Client: How does a binder grip exposed strands where hydrophobic side chains lie among charged ones? My target is the ribosomal processing cysteine protease Prp from Carnobacteriaceae.

Target: MIIAKFIENSKGLIYSFEITGHAGYAEAGEDIVCAAVSVLAIETVNSIDKMADHQMFVEEADNDGGYLFAQIKPNLSENQAQVTQILLKHLYLSLQDVATTYPDYVTIETI

Starting 90-residue minibinder: SISLREFFETPAGAFARSVFLFLEKKGGDPEEAIRLVKEGYEKLSAEELEREMKRAIEEYAKKYGFTEKEVEFLRRRLRFMIRLVKRARQ

A model of the two together, with the target as the first chain:
């Protein structure tokens, strides 16, 4: 199962997200659920870089590929913060759609 | 001693900001946690830092009522931070 955690600050803004585990929908290399989650997460980080000029702090597991963490940088401008939050909210909503389609394989949590 | 701005660009700074976030939400002193992590990062071996941060997570969890999911998250963040610290110091 994949667990996607969205960590919010006291104002309800997304501060970081963490994606752990494997869907177990199919074999490695053929798991479309793992692929969908990975593409959505990675492309969101890339879009934040390109559209908000914001290189999030990103950490991945070296060997098993079952871990991705991304956290906003401090001291963002108003525009950087706004664009970042729109794109992170889009990721959250997109992953909710995946979890709705594959409820035995993906869970979304807010902490 | 490194500046706070420089510190926040490091893996230890990223871990400290995760602890900061939960303390802020629970009504704790997030600036104290940042100081403790920064001092530990600057002064301790990676092994000593890991032990001290594990102890600190347990203390804060008991004092401020972190959930099991929050503690598990912070412990994972700590493991990755320590791995990067060891790699950088080799």
């Amino acid at each position: 199962m994949i667990i996607a955690k969205f960590i919010e600050n006291s104002k309800g803004l997304i501060y970081s997200f963490e994606i752990t585990g494997h869907a177990g929908y199919a074999e490695a290399g053929e798991d479309i659920v793992c692929a969908a989650v990975s593409v959505l997460a990675i492309e969101t980080v890339n879009s934040i870089d390109k559209m908000a000029d914001h290189q999030m702090f990103v950490e991945e597991a070296d060997n098993d590929g079952g871990y991705l963490f991304a956290q906003i940088k401090p001291n963002l401008s108003e525009n950087q913060a706004q664009v970042t939050q729109i794109l992170l909210k889009h990721l959250y909503l997109s992953l909710q759609d995946v979890a709705t389609t594959y409820p035995d394989y993906v869970t979304i949590e807010t902490i | 001693s490194i500046s706070l701005r420089e510190f926040f660009e490091t893996p230890a700074g990223a871990f400290a900001r995760s602890v900061f976030l939960f303390l802020e939400k629970k009504g704790g002193d997030p600036e104290e946690a940042i100081r403790l992590v920064k001092e530990g990062y600057e002064k301790l071996s990676a092994e000593e830092l890991e032990r001290e941060m594990k102890r600190a997570i347990e203390e804060y969890a008991k004092k401020y009522g972190f959930t099991e999911k929050e503690v598990e998250f912070l412990r994972r963040r700590l493991r990755f931070m320590i791995r990067l610290v060891k790699r950088a110091r080799q």

Consultant: It has to cover the greasy patches while giving nearby charges partners or access to water. The structures and binding effects here are computed rather than measured, however reasonable they seem.

Client: Binder F80, on helix 5, rests against target E59 and Y67. What does F to H at position 80 do?

Consultant: Predicted affinity rises sharply, and this becomes the baseline. Histidine keeps both contacts and hydrogen-bonds to E59. A polar side chain probably suits that acidic neighbor better.

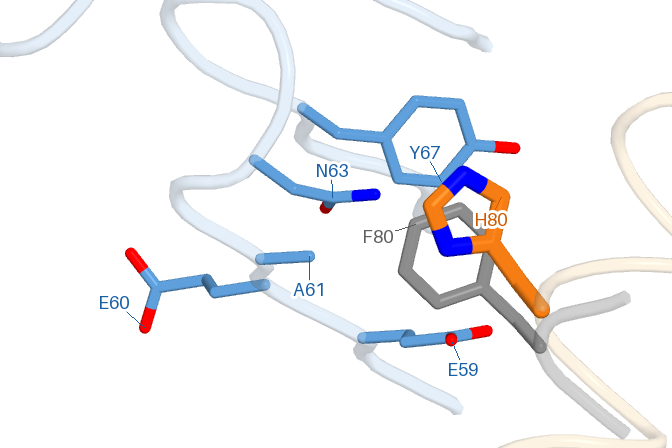
F to H at position 80, with the old side chain gray, the new one orange, and target residues, including E59 and Y67, blue. These views use one predicted model apiece and draw its polar contacts as dashes; only those that persist from model to model count as bonds in the text.

Client: Given that hydrogen bond, what about H to R at position 80?

Consultant: Predicted affinity holds level, so histidine stays. Arginine touches the same target pair and forms a salt bridge with E59, suggesting that either polar partner serves.

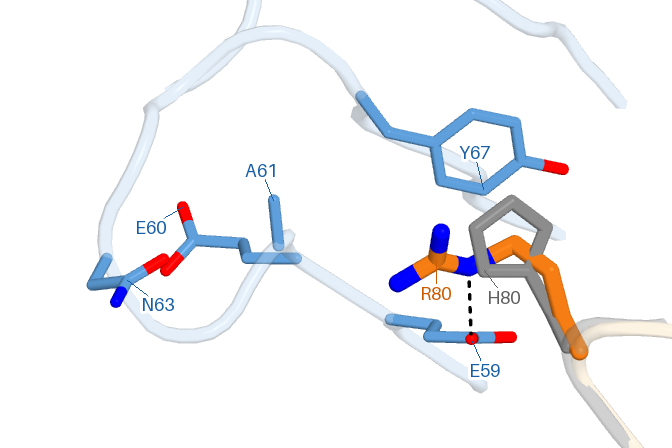
H to R at position 80, near target E59 and Y67.

Client: Binder R77 pairs with target E59, hydrogen-bonds to Y67 and lies against F69. How does R to K at position 77 fare?

Consultant: It is computed to be strongly unfavorable. Lysine keeps the salt bridge and F69 contact but loses the Y67 bond, while binder H80 loses E59. Arginine's branched head apparently organizes a network that charge alone cannot.

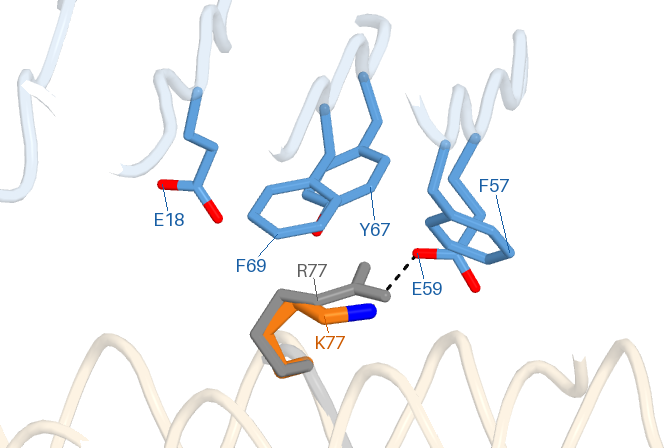
R to K at position 77, near target E59, Y67 and F69.

Client: On helix 2, binder P11 touches target F57. What about P to I at position 11?

Consultant: That is expected to hurt badly. No reliable bound arrangement emerges, so contacts cannot explain it. Proline may help shape the start of the helix.

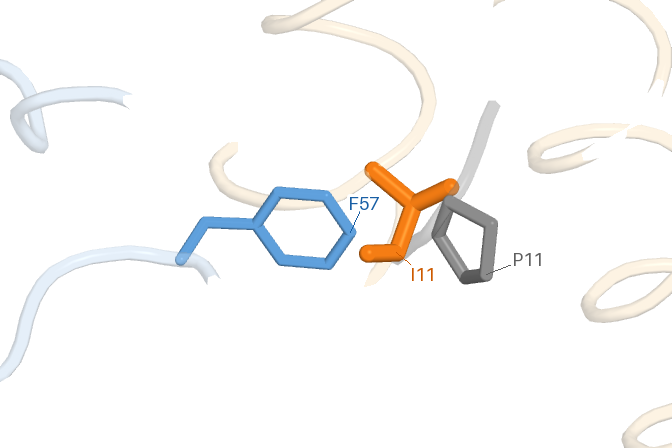
P to I at position 11, beside target F57.

Client: Binder S18 hydrogen-bonds to target Q71, as binder H80 does to target E59. Suppose we combine S to A at position 18 and H to A at position 80?

Consultant: Predicted affinity falls steeply. The alanines only graze those partners. Losing the hydrogen bonds is a likely cause, though their shares cannot be separated.

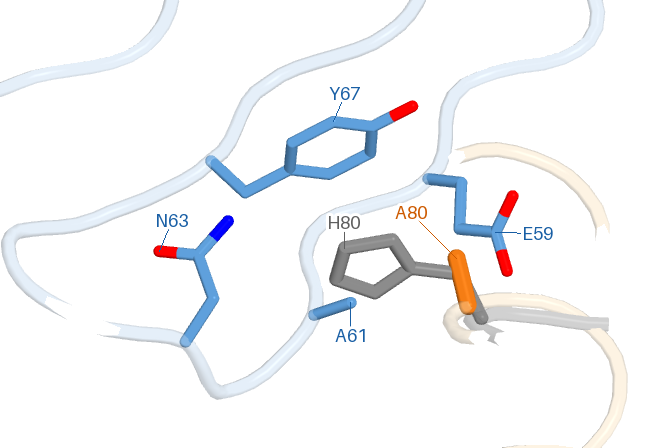
H to A at position 80, near target E59 and Y67.

Client: Binder L21 touches target E8, N9 and Y15. What about L to I at position 21, with S to F at position 18 replacing Q71's partner?

Consultant: The pair is computed to be highly unfavorable. Isoleucine meets target I7, N9 and Y15, and phenylalanine covers I7, S16, F69 and Q71. However, serine's hydrogen bond disappears, as does binder E9's salt bridge to target K73. Added bulk may not repay those losses.

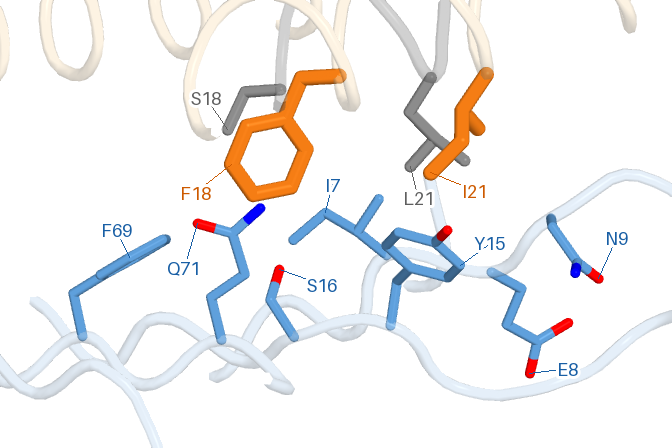
L to I at position 21 and S to F at position 18, near target I7, Y15, F69 and Q71.

Client: Binder F8, on helix 1, contacts target P74, and binder L84 contacts target E59. What comes of F to Y at position 8 plus L to A at position 84?

Consultant: Predicted affinity rises, and both enter the baseline. Tyrosine still meets P74, alanine hardly reaches E59, and binder H80 loses its hold on E59. Removing a greasy group beside a charge might help, but neither mutation can be credited alone.

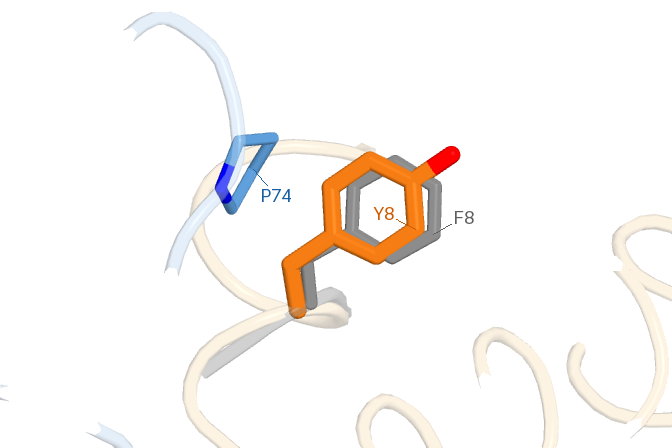
F to Y at position 8, beside target P74.

Client: Binder R5 has no lasting target contact, while L21 now touches target I7, E8, N9 and Y15. How about R to Y at position 5 with L to F at position 21?

Consultant: The mutant is computed to be neutral and is not kept. Tyrosine brushes target N75, and phenylalanine lies against Y15, Q71 and I72. Binder R17 loses its hydrogen bond to Y15, so gains and losses may cancel.

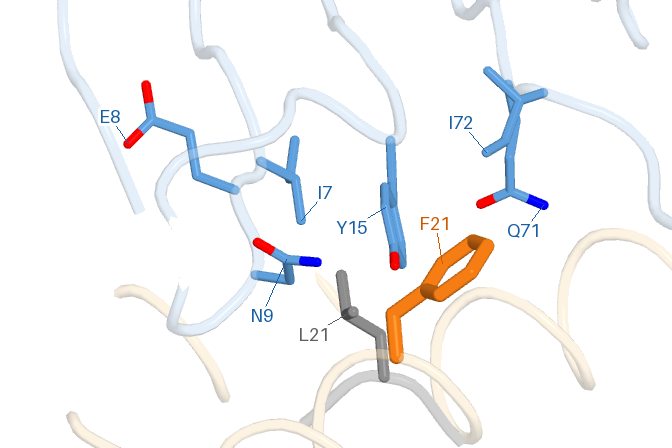
L to F at position 21, near target Y15, Q71 and I72.

Client: And G to A at position 40, on helix 3, where glycine has no regular target partner?

Consultant: Predicted affinity is essentially unchanged, so glycine stays. Alanine finds no partner either.

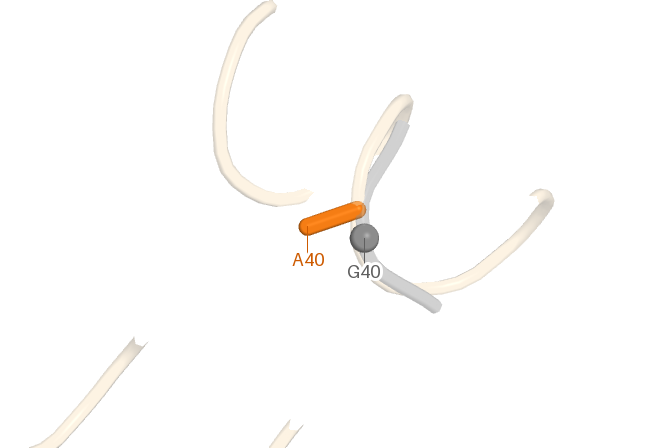
G to A at position 40, with no target residue close enough to show.

Client: Binder L36, on that helix, is also off the interface. What does L to R at position 36 do?

Consultant: It is expected to make little difference, and the baseline stands. Arginine likewise makes no stable contact, presumably being too distant.

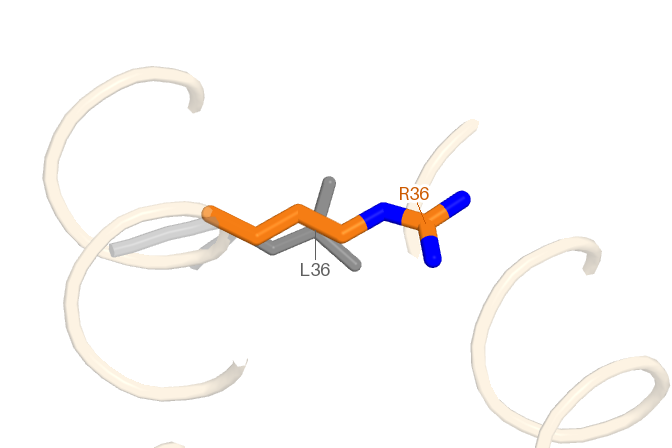
L to R at position 36, with no target residue in range.

Client: Binder F73 nestles among target I7, E18, F69 and I111. What about F to I at position 73, plus P to V at position 11, against target F57?

Consultant: Together they are expected to hurt greatly. Valine retains F57, but isoleucine reaches only I7. Lost aromatic coverage, lost proline rigidity or both could be responsible.

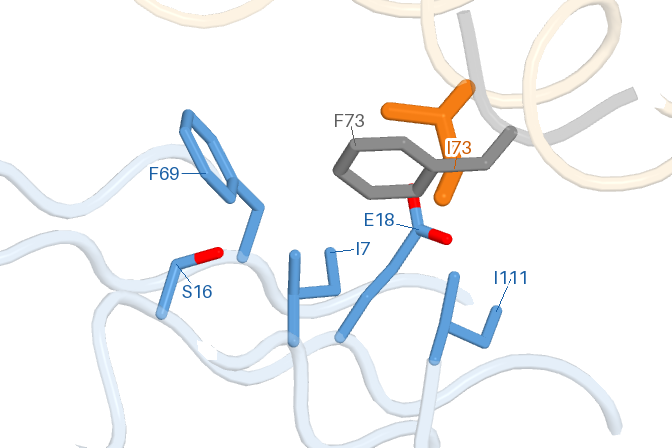
F to I at position 73, near target I7, E18, F69 and I111.

Client: Binder E24 lacks a consistent partner, and A84 just skims target E59. Suppose we make E to F at position 24 and A to R at position 84?

Consultant: Predicted affinity falls a long way. The model cannot place this binder reliably, leaving the cause unclear. A nearby acid does not guarantee that a mutant with added arginine benefits.

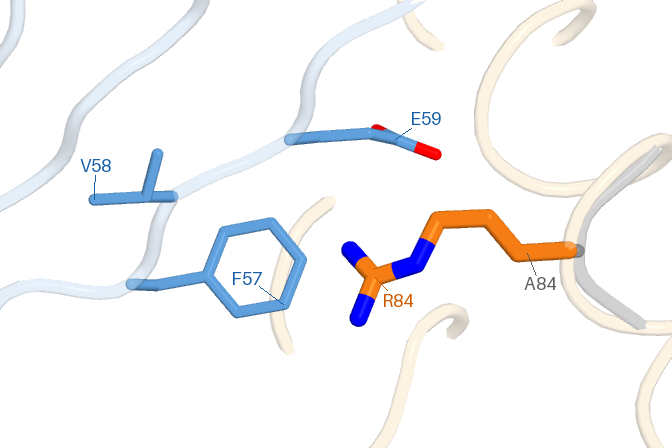
A to R at position 84, overlaid on the baseline pose near target F57, V58 and E59.

Client: Binder F20, on helix 2, makes no persistent target contact. What about F to A at position 20?

Consultant: It is computed to be favorable and joins the baseline. Alanine also stays off the target, while binder K25 gains packing against target E8 and binder E9 loses some against target K73. These shifts do not clearly explain the result; the effect may be indirect.

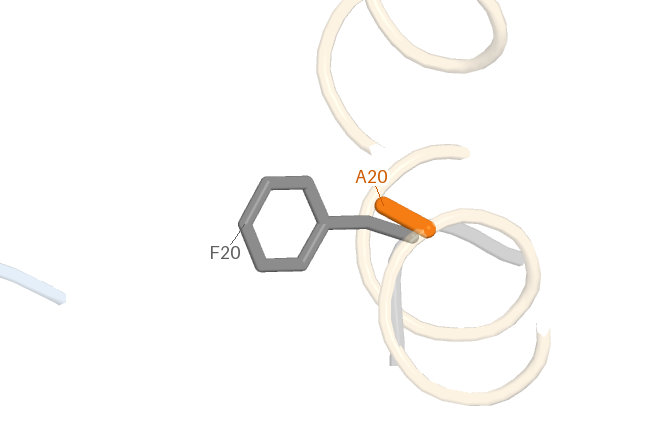
F to A at position 20, with no target residue near enough to draw.

Client: Binder R79 only grazes target D64. How does R to M at position 79 fare?

Consultant: Predicted affinity stays about the same, and arginine remains. Methionine gives up that marginal contact, which probably contributes little.

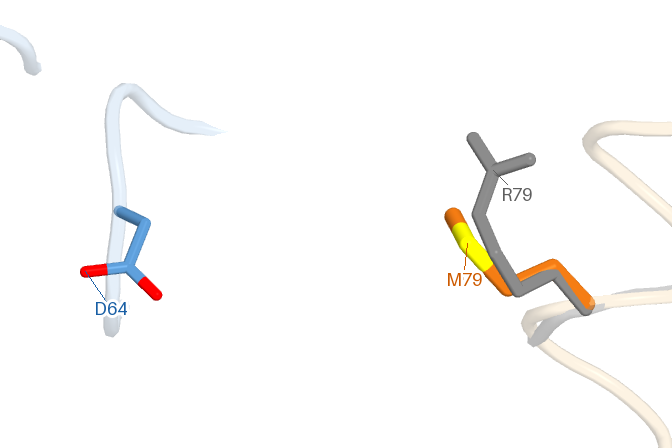
R to M at position 79, near target D64.

Client: Binder R83 hydrogen-bonds to target N63. What about R to K at position 83?

Consultant: That is computed to be neutral, leaving the baseline as it is. Lysine scarcely reaches N63, so the bond appears dispensable.

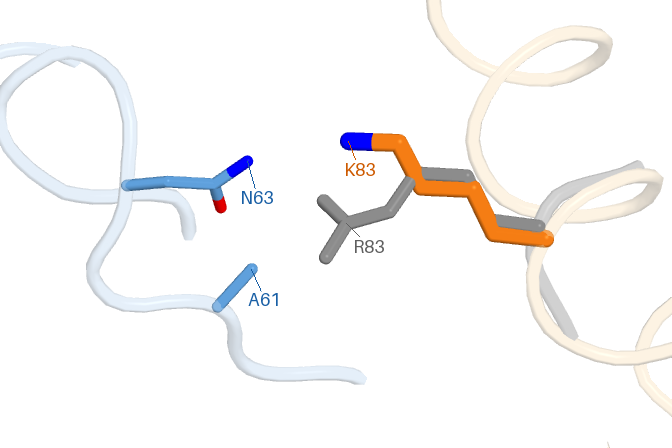
R to K at position 83, near target A61 and N63.

Client: Binder K25 hydrogen-bonds to target E8's backbone and lies along E8, N9 and S10. What about K to R at position 25, with R to Y at position 83 replacing N63's partner?

Consultant: No appreciable change is expected, and neither is kept. Arginine adds a bond to target I111's backbone, while tyrosine loses N63. Both effects may be small, or they may offset each other.

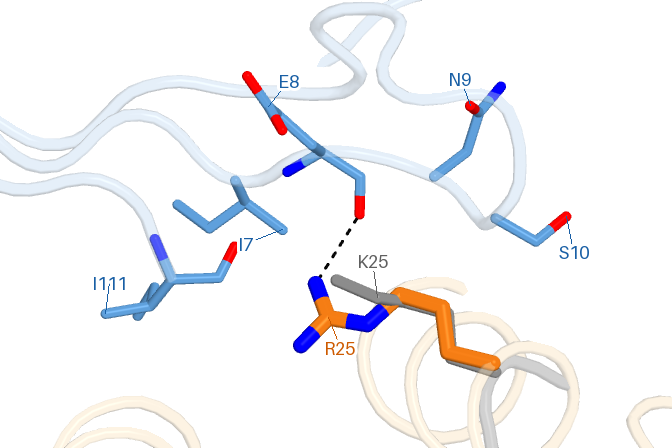
K to R at position 25, near target E8, N9, S10 and I111.

Client: Which design comes out best overall?

Consultant: The one carrying F to H at position 80, F to Y at position 8, L to A at position 84 and F to A at position 20. Its predicted binding is far better than the starting design's, with a confidently modelled interface.

Sequence: SISLREFYETPAGAFARSVALFLEKKGGDPEEAIRLVKEGYEKLSAEELEREMKRAIEEYAKKYGFTEKEVEFLRRRLRHMIRAVKRARQ

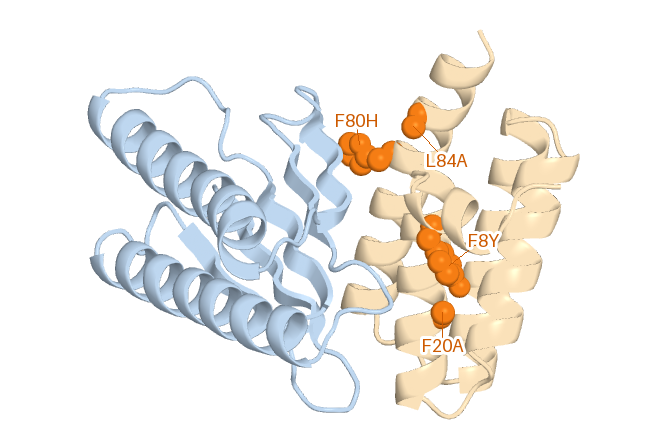
The whole complex, with the target pale blue, the binder pale orange and the changed side chains as orange spheres.

Client: So what does this target want from a binder?

Consultant: The predictions favor hydrophobic packing bordered by well-placed polar groups. On binder helix 5, that means arginine at 77 for target E59, Y67 and F69, histidine or arginine at 80, and probably an aromatic ring at 73. On helix 2, they favor proline at 11, alanine over phenylalanine at 20, and probably a small hydrogen-bonding residue at 18 and a hydrophobic one at 21. Evidence for 18, 21 and 73 comes only from paired mutations, as does support for Y8 with A84.

Binder positions 36, 40, 79 and 83 appear tolerant. The predictions argue against lysine at 77, phenylalanine at 80, branched replacements for P11, and combining F24 with R84.